Our target is a cyclic diguanosine monophosphate-binding protein from Aliivibrio. The site runs from a strand near its N-terminus, across a largely hydrophobic patch, to its C-terminal helices.

Here is the target: MIERRKFSRVVYQANVALLKGNEQWNGSLMDLSLHGLLVGIDDECTLESNEQLTVDFTLNESDIHITTECSIVKRKNNTLRLCIHHIGIDSISHLKRLIELNVGNSDLLLRQLSELTEPT

And here is our starting minibinder, 85 residues long: SNYKEILIRISERNAKEYKKLVEKIHKKLPKKFDAELEIVKDKNGNYYVSFIYDPDDEILEKLAPKIVKFFQALAIALAFSAYLQ

Here is the predicted structure of the unmutated complex.
């Protein structure tokens, strides 16, 4: 009965920075797909549809930075739907390395578990 | 002892795509571990991969960040798969 136990909770989601000219807004990545980003903005924001900006995000528990060039498709209150036009070559290299080291094979994760539990 | 829950935010699409994978990983965890891995939805409709474990177990404490990296990397890889080919 885990709900009766005293426990701590940590939520992992990407924080984002929206950058245009000298201005910066902070937010959270709510969804990431091939078609774009959905971002919730924490700050008061004057960005509107069709504006172009840079979106920079960092994965928790990782040093990986991803930088994308986006345009705003739609704003609803503090939520922006963004279309990605460009991902920099350094960001693509980070993504490829991340996939090669960590993704696409659940057997690798389970093998790491087995190695941690073995004597010697 | 206190339990720790890590929640990895995922989209509804990721939750559907990951369901069988999360079940497979959970079934392969050694039964001796006091840990749970599952997909959950909160009252606001947000989806997560949830990993609950005893942080006093050094093996599970080492595993937890690997789980975080794996599911974050998977979500990104699925979103950008066409760009990475």
């Amino acid at each position: 009965m885990i709900e009766r136990r005293k426990f701590s909770r940590v939520v992992y989601q990407a924080n984002v920075a929206l950058l245009k000219g000298n201005e910066q807004w902070n937010g959270s990545l709510m969804d990431l797909s091939l078609h774009g980003l959905l971002v919730g903005i924490d700050d008061e924001c004057t960005l509107e549809s069709n504006e172009q900006l840079t979106v920079d995000f960092t994965l928790n528990e990782s040093d990986i930075h991803i930088t994308t060039e986006c345009s705003i498709v739609k704003r609803k209150n503090n939520t922006l739907r963004l279309c990605i036009h460009h991902i920099g070559i350094d960001s693509i290299s980070h993504l490829k390395r991340l996939i090669e080291l960590n993704v696409g094979n659940s057997d690798l994760l389970l093998r790491q578990l087995s190695e941690l539990t073995e004597p010697t | 002892s206190n339990y720790k829950e890590i929640l990895i935010r995922i989209s509804e699409r990721n939750a559907k795509e990951y369901k069988k994978l999360v079940e497979k990983i959970h079934k392969k965890l050694p039964k001796k571990f006091d840990a749970e891995l599952e997909i959950v939805k909160d009252k606001n409709g947000n989806y997560y991969v949830s990993f609950i474990y005893d942080p006093d177990d050094e093996i599970l404490e080492k595993l937890a960040p690997k789980i975080v990296k794996f599911f974050q990397a998977l979500a990104i890889a699925l979103a950008f798969s066409a760009y990475l080919q």

All the structures and outcomes we discuss are computed predictions, plausible but untested by experiment. Edits are always to the binder, and each variant is compared with the working design, the best we have so far.

## Variant 1: Y18F

We begin with Y18F, which is predicted to boost binding. This position in the binder's first helix makes no lasting target contact as either tyrosine or phenylalanine. Elsewhere, binder Arg9 and Ser11 gain hydrogen bonds to the backbone of target Met30 and Leu32, so removing the hydroxyl may act indirectly. We keep Phe18.

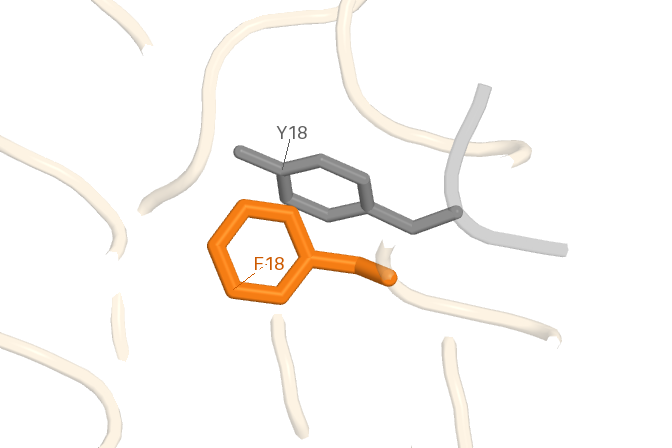
Y18F has no target residue near enough to draw; in these close-ups, old side chains are gray, new ones orange and target residues blue. In every panel, a dashed line is a polar contact in that particular model; the text goes by what most predictions agree on, which may be fewer bonds.

## Variant 2: E5D, R9L, A77V

Together, E5D, R9L and A77V make a poorer predicted binder. Aspartate preserves the salt bridge to target Arg9, and valine adds contact with target Val103. Leucine, however, cannot supply arginine's hydrogen bond to target Met30, a plausible cost that this combination doesn't isolate.

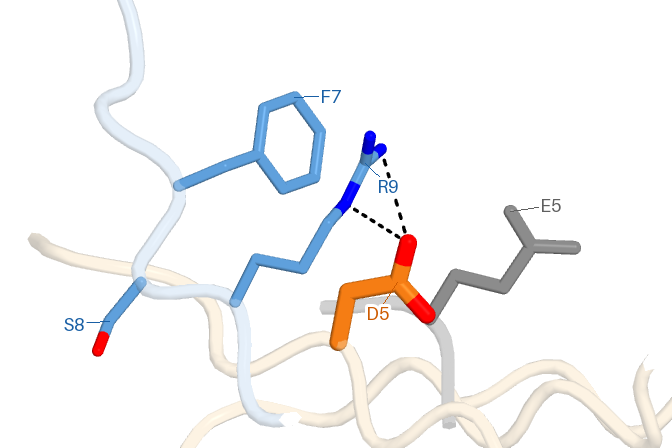
E5D beside target Phe7, Ser8 and Arg9.

## Variant 3: L63M, F70G, Q72L

With L63M, F70G and Q72L, the modelled interface deteriorates sharply, and the binder can no longer be placed reliably. Previously, its Leu63 met target Leu113 and Leu116, its Phe70 covered target Ser106 and Leu109, and its Gln72 hydrogen-bonded to target Gln13. Glycine is a suspect, since it removes a ring and tends to destabilize helices.

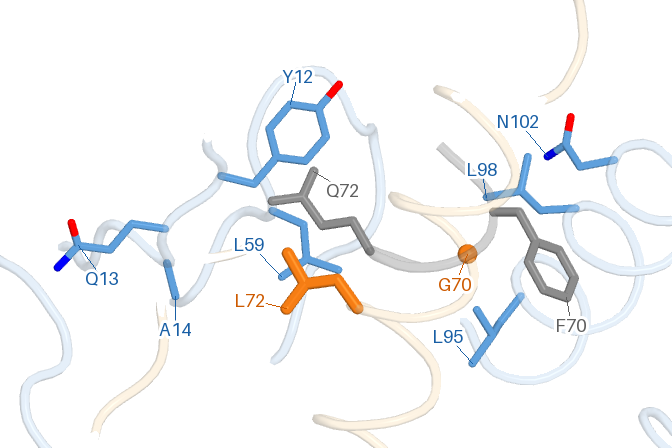
F70G and Q72L, with target residues including Tyr12, Gln13, Leu59 and Asn102.

## Variant 4: I59E

I59E leaves predicted binding about the same. Isoleucine rests against target Leu116, while glutamate finds no regular partner, so that contact seems dispensable. Ile59 stays.

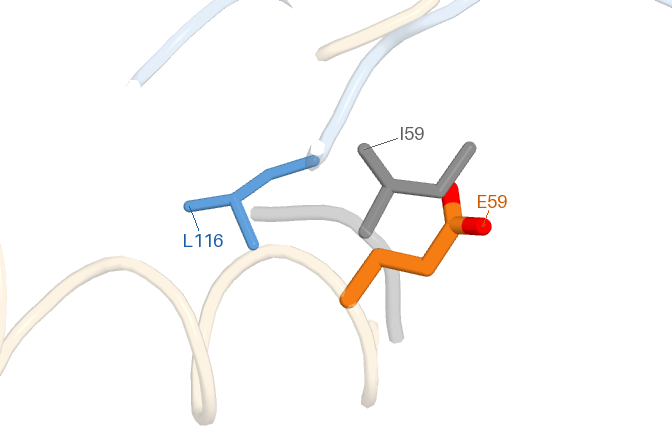
I59E near target Leu116.

## Variant 5: P30Y, A73Y, F80E

The combination of P30Y, A73Y and F80E is predicted to bind far worse. Its placement is uncertain, leaving us only the old contacts. Binder Pro30 touched target Thr117, and binder Ala73 grazed target Leu98. Binder Phe80 nestled among target Leu32, Phe57, Ile66, Ile87 and Leu95, where burying a charge would probably be costly.

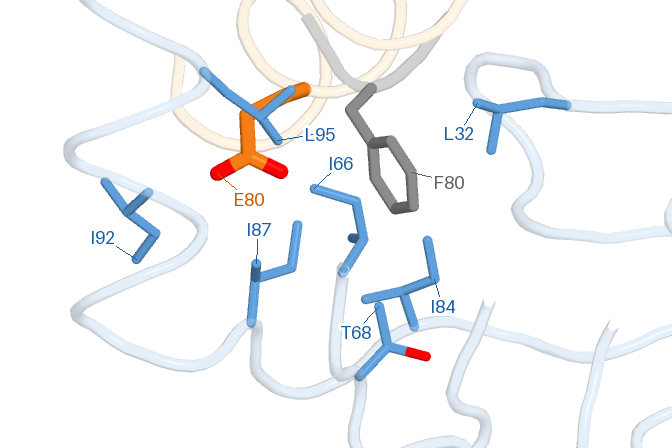
F80E amid target residues including Leu32, Ile66, Ile87 and Leu95.

## Variant 6: Y83A

Y83A is predicted to diminish binding. Near the end of the binder's second helix, tyrosine lies against target Leu32, Ile84 and Ile87 and hydrogen-bonds to the backbone of target Ser33 and Gly36. Alanine retains only the Leu32 contact, apparently too short to reach the rest.

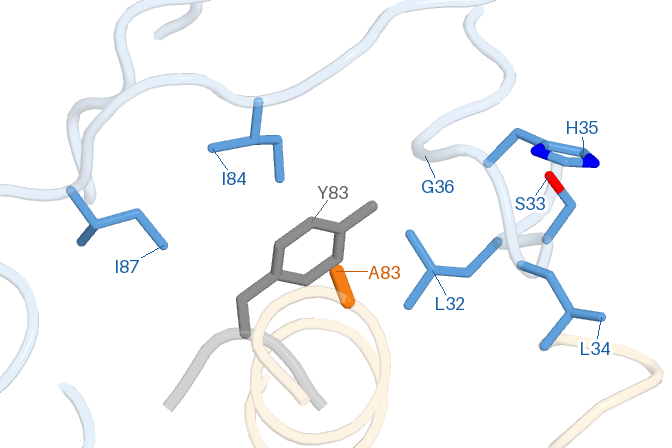
Y83A with target Leu32 through Gly36, Ile84 and Ile87.

## Variant 7: I25L

With I25L, the modelled interface holds level. In the binder's first helix, leucine extends the contact with target Leu110 to Leu109 and Leu113. But hydrogen bonds to target Met30 and Leu32 disappear elsewhere, perhaps cancelling the gain. We retain Ile25.

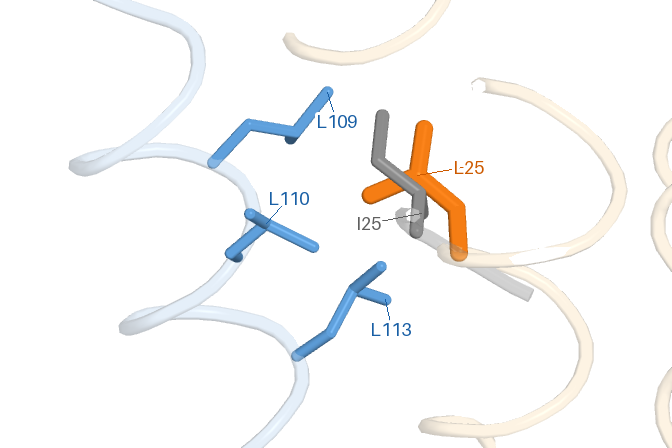
I25L facing target Leu109, Leu110 and Leu113.

## Variant 8: S11W

S11W gives a better predicted binder. Serine in this binder loop offered a hydrogen bond to target Leu32. Tryptophan spreads across target Leu29, Met30 and Asp31 and bonds to the Met30 backbone, which suggests that the surface suits a broad ring with a hydrogen-bond donor. Binder Arg13 also picks up the Leu32 bond and a salt bridge to target Asp31. Trp11 joins the working design.

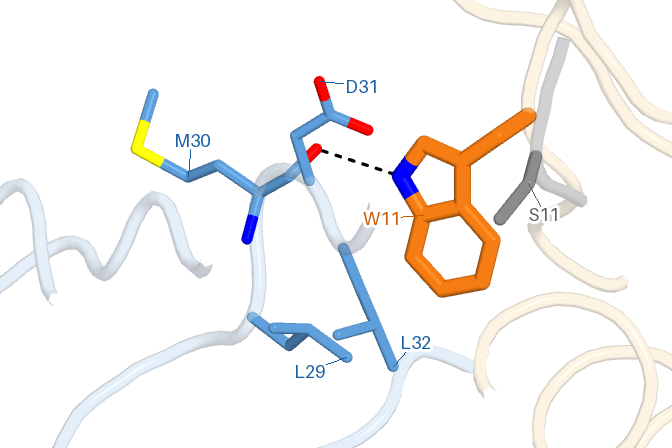
S11W alongside target Leu29 through Leu32.

## Variant 9: N2K, R13K, I52Y

Now take N2K, R13K and I52Y: the modelled interface deteriorates. Binder Lys2 trades target Lys6 for Phe7 and Ser8, and binder Tyr52 adds a hydrogen bond to target Arg5. Binder Lys13 keeps its positive charge but loses the salt bridge to target Asp31, which may outweigh the new contacts.

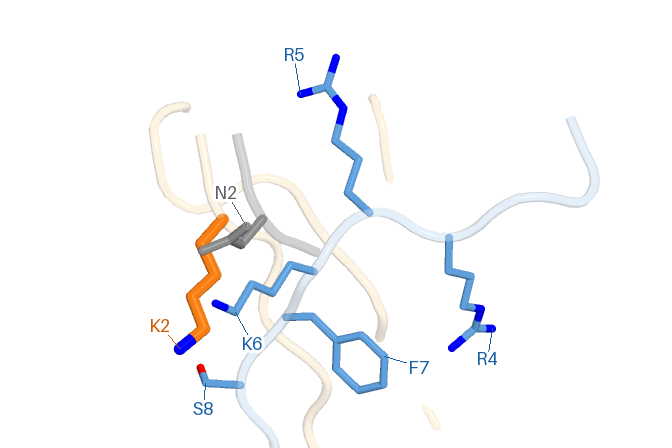
N2K along target Arg4 through Ser8.

## Variant 10: I6V, R13Y, K24I

I6V, R13Y and K24I together are predicted to bind worse. Valine still meets target Tyr12, but the other edits remove salt bridges to target Asp31 and Asp107. Those acidic residues seem to favor positive partners on the binder's first helix.

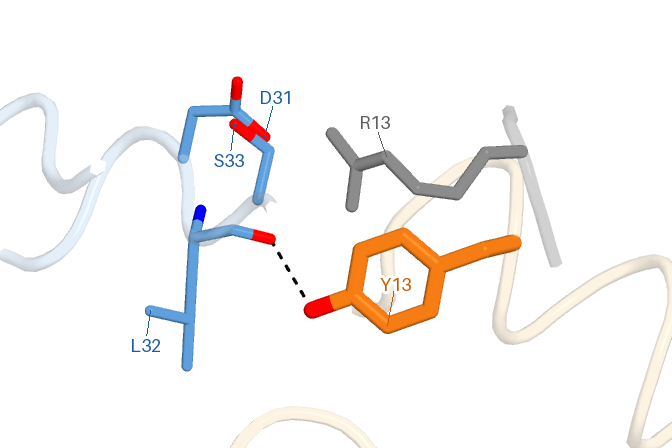
R13Y near target Asp31, Leu32 and Ser33.

## Variant 11: Y83Q

Y83Q is a much poorer predicted binder. Glutamine still hydrogen-bonds to the target loop at Ser33, yet loses target Ile84 and Ile87, as alanine did. We can infer that the ring's packing matters, though these local contacts don't explain why glutamine costs more than alanine.

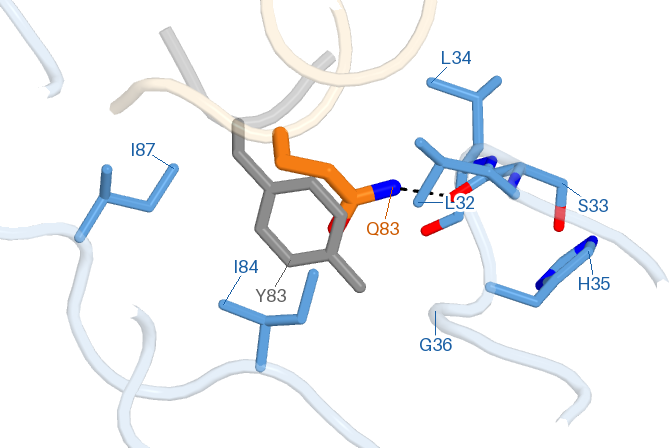
Y83Q with target Leu32 through Gly36, Ile84 and Ile87.

## Variant 12: K4Q, I59M, A77K

Combining K4Q, I59M and A77K is predicted to diminish binding greatly. Glutamine gains hydrogen bonds to target Ser8, and methionine keeps contact with target Leu116. Lysine puts a long, charged side chain against hydrophobic target Ile99, while contacts with target Leu110, Leu113 and Thr117 vanish elsewhere. The lysine may be responsible, but we never see it alone.

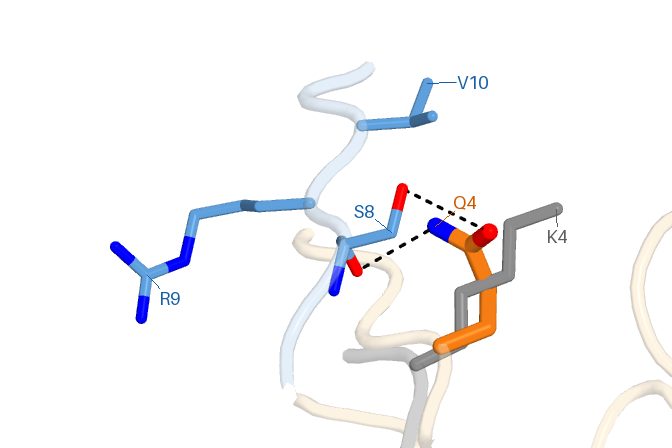
K4Q beside target Ser8, Arg9 and Val10.

## Variant 13: R9K, F80I, Y83F

R9K, F80I and Y83F yield a poorer predicted binder. Lysine loses the hydrogen bond to target Met30, and phenylalanine loses the one to target Ser33. Isoleucine reaches only Phe57 and Leu95 in the target's hydrophobic patch. Each edit is chemically conservative, yet each gives something up.

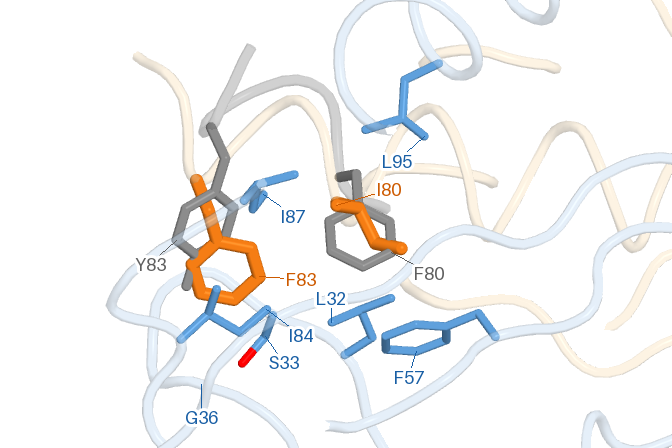
F80I and Y83F among target residues including Leu32, Phe57, Ile84 and Leu95.

## Variant 14: L21K, F70Y, A73E

With L21K, F70Y and A73E, the modelled interface improves. Lysine exchanges leucine's contact with target Ser106 for a hydrogen bond to the backbone of target Val103, and tyrosine preserves phenylalanine's contacts. Where alanine hardly reached the target, glutamate lies against its Leu59 and Leu98 and hydrogen-bonds to its Ser62. The new polar contacts may help, but we can't divide the credit. All three edits carry forward.

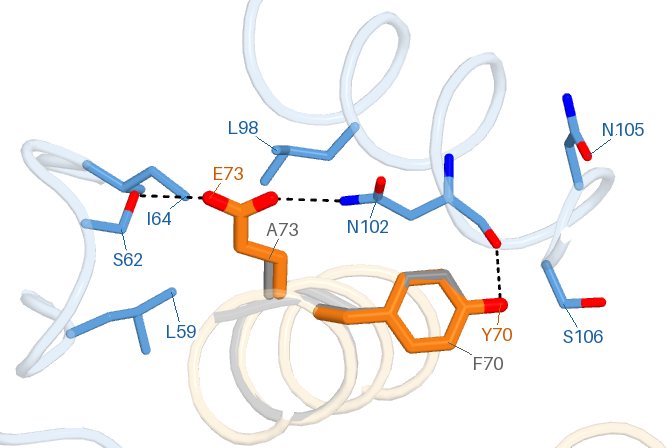
F70Y and A73E, with target residues including Leu59, Ser62, Leu98 and Asn102.

## Variant 15: Q72L

Q72L on its own barely changes predicted binding. Leucine gives up hydrogen bonds to the backbone of target Gln13 and Asn60 while staying against target Leu59. Those bonds appear replaceable, but the working design keeps Gln72.

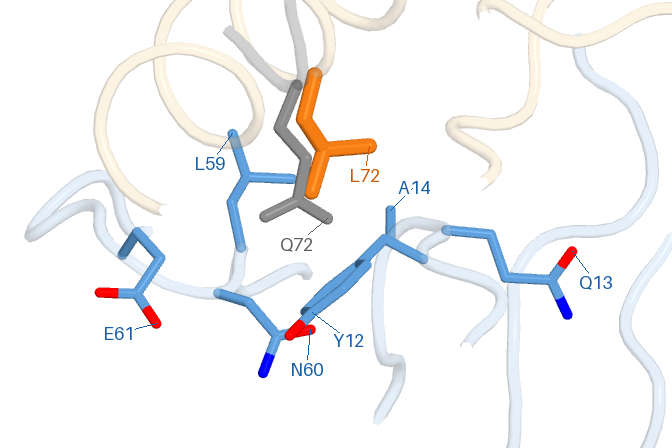
Q72L near target Tyr12 through Ala14 and Leu59 through Glu61.

## Variant 16: I8M

The I8M variant is predicted to bind far worse. Isoleucine only brushes target Tyr12, and methionine has no stable target contact. Yet the binder shifts, and its Tyr3 loses backbone pairing with target Lys6 and Ser8. Perhaps the branched isoleucine, well suited to strands, holds the binder's first strand in position.

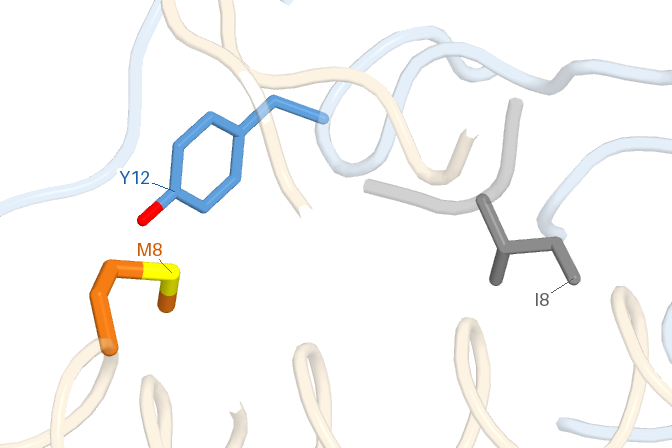
I8M near target Tyr12, with the old binder superimposed on the new pose.

## Variant 17: E5R

After E5R, the modelled interface deteriorates severely. Backbone pairing with target Ser8 and Val10 survives, but the salt bridge to target Arg9 is gone, and binder Trp11 and Lys24 lose polar contacts too. The likely problem is a positive charge where the target offers one of its own.

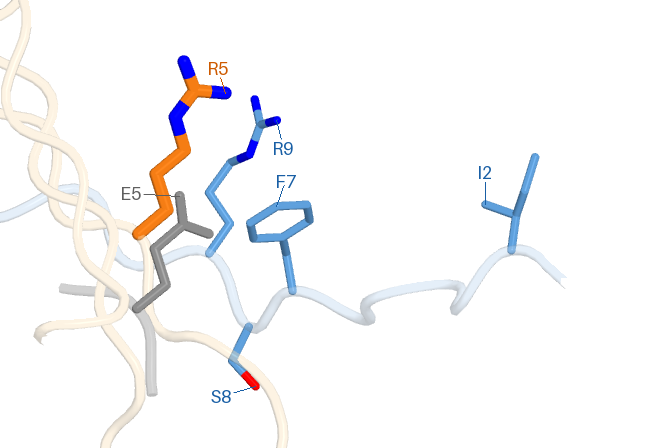
E5R with target Ile2, Phe7, Ser8 and Arg9.

## Variant 18: K66N

K66N is predicted to bind about equally well. Lysine touches target Gln112 and Leu116; the shorter asparagine drops Leu116 but hydrogen-bonds to Gln112. It looks like an even trade, and Lys66 remains.

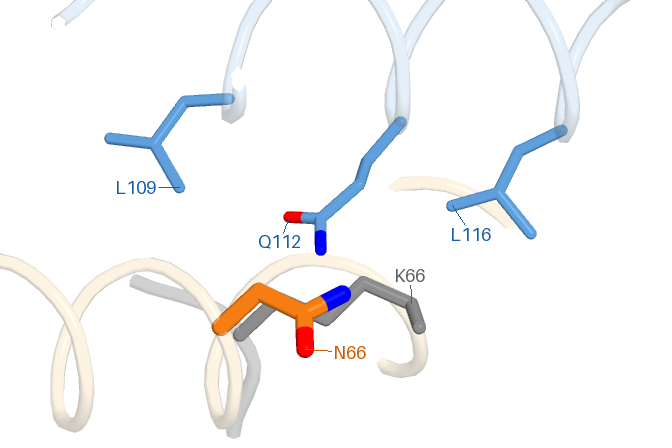
K66N facing target Leu109, Gln112 and Leu116.

## Variant 19: L7R, K24E, E73S

L7R, K24E and E73S are jointly predicted to diminish binding. Arginine keeps leucine's contacts but brings a like charge close to target Arg9. Glutamate swaps the salt bridge with target Asp107 for a hydrogen bond to target Ser106, and serine lets go of target Leu59 and Ser62. Any of these could contribute.

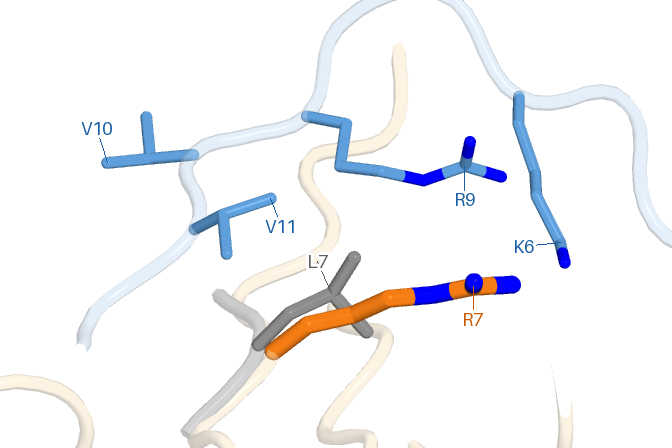
L7R beside target Lys6, Arg9, Val10 and Val11.

## What this target wants

Our best design carries S11W, Y18F, L21K, F70Y and A73E. It is predicted to bind far better than the start, with a confidently modelled interface.

Here is its sequence: SNYKEILIRIWERNAKEFKKKVEKIHKKLPKKFDAELEIVKDKNGNYYVSFIYDPDDEILEKLAPKIVKYFQELAIALAFSAYLQ

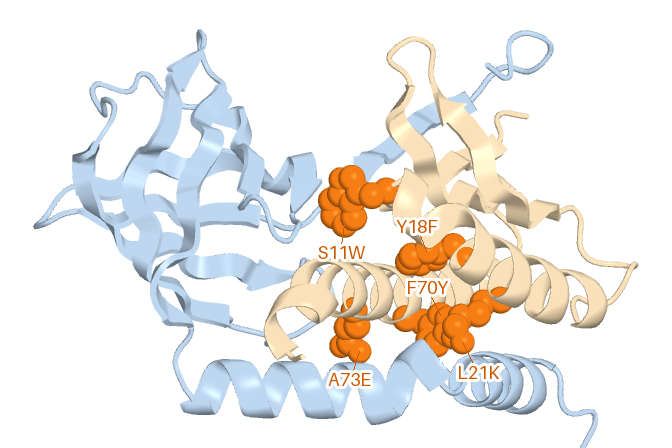
The whole final complex, with the target pale blue, the binder pale orange and side chains changed from the start as orange spheres.

So what do the predictions favor? They favor a binder strand paired with target Lys6 through Tyr12, with Glu5 on the binder facing target Arg9. Next comes binder Trp11 over target Leu29 through Asp31. Binder Arg9, Arg13 and Lys24 look useful for reaching target Met30, Asp31 and Asp107, although that evidence comes from combined edits.

Along the binder's second helix, the predictions favor Tyr83, which combines ring packing with hydrogen bonding, and probably Phe80 in the hydrophobic patch. Binder Lys21, Tyr70 and Glu73 are favored as a set, while positions 25, 59, 66 and 72 each tolerate the single edit tried.

The predictions argue against positive charge facing target Arg9, against removing the binder's interface rings, and more tentatively against charge at binder positions 77 and 80. They also favor keeping binder Ile8 and Phe18, which seem to matter despite having little or no contact with the target.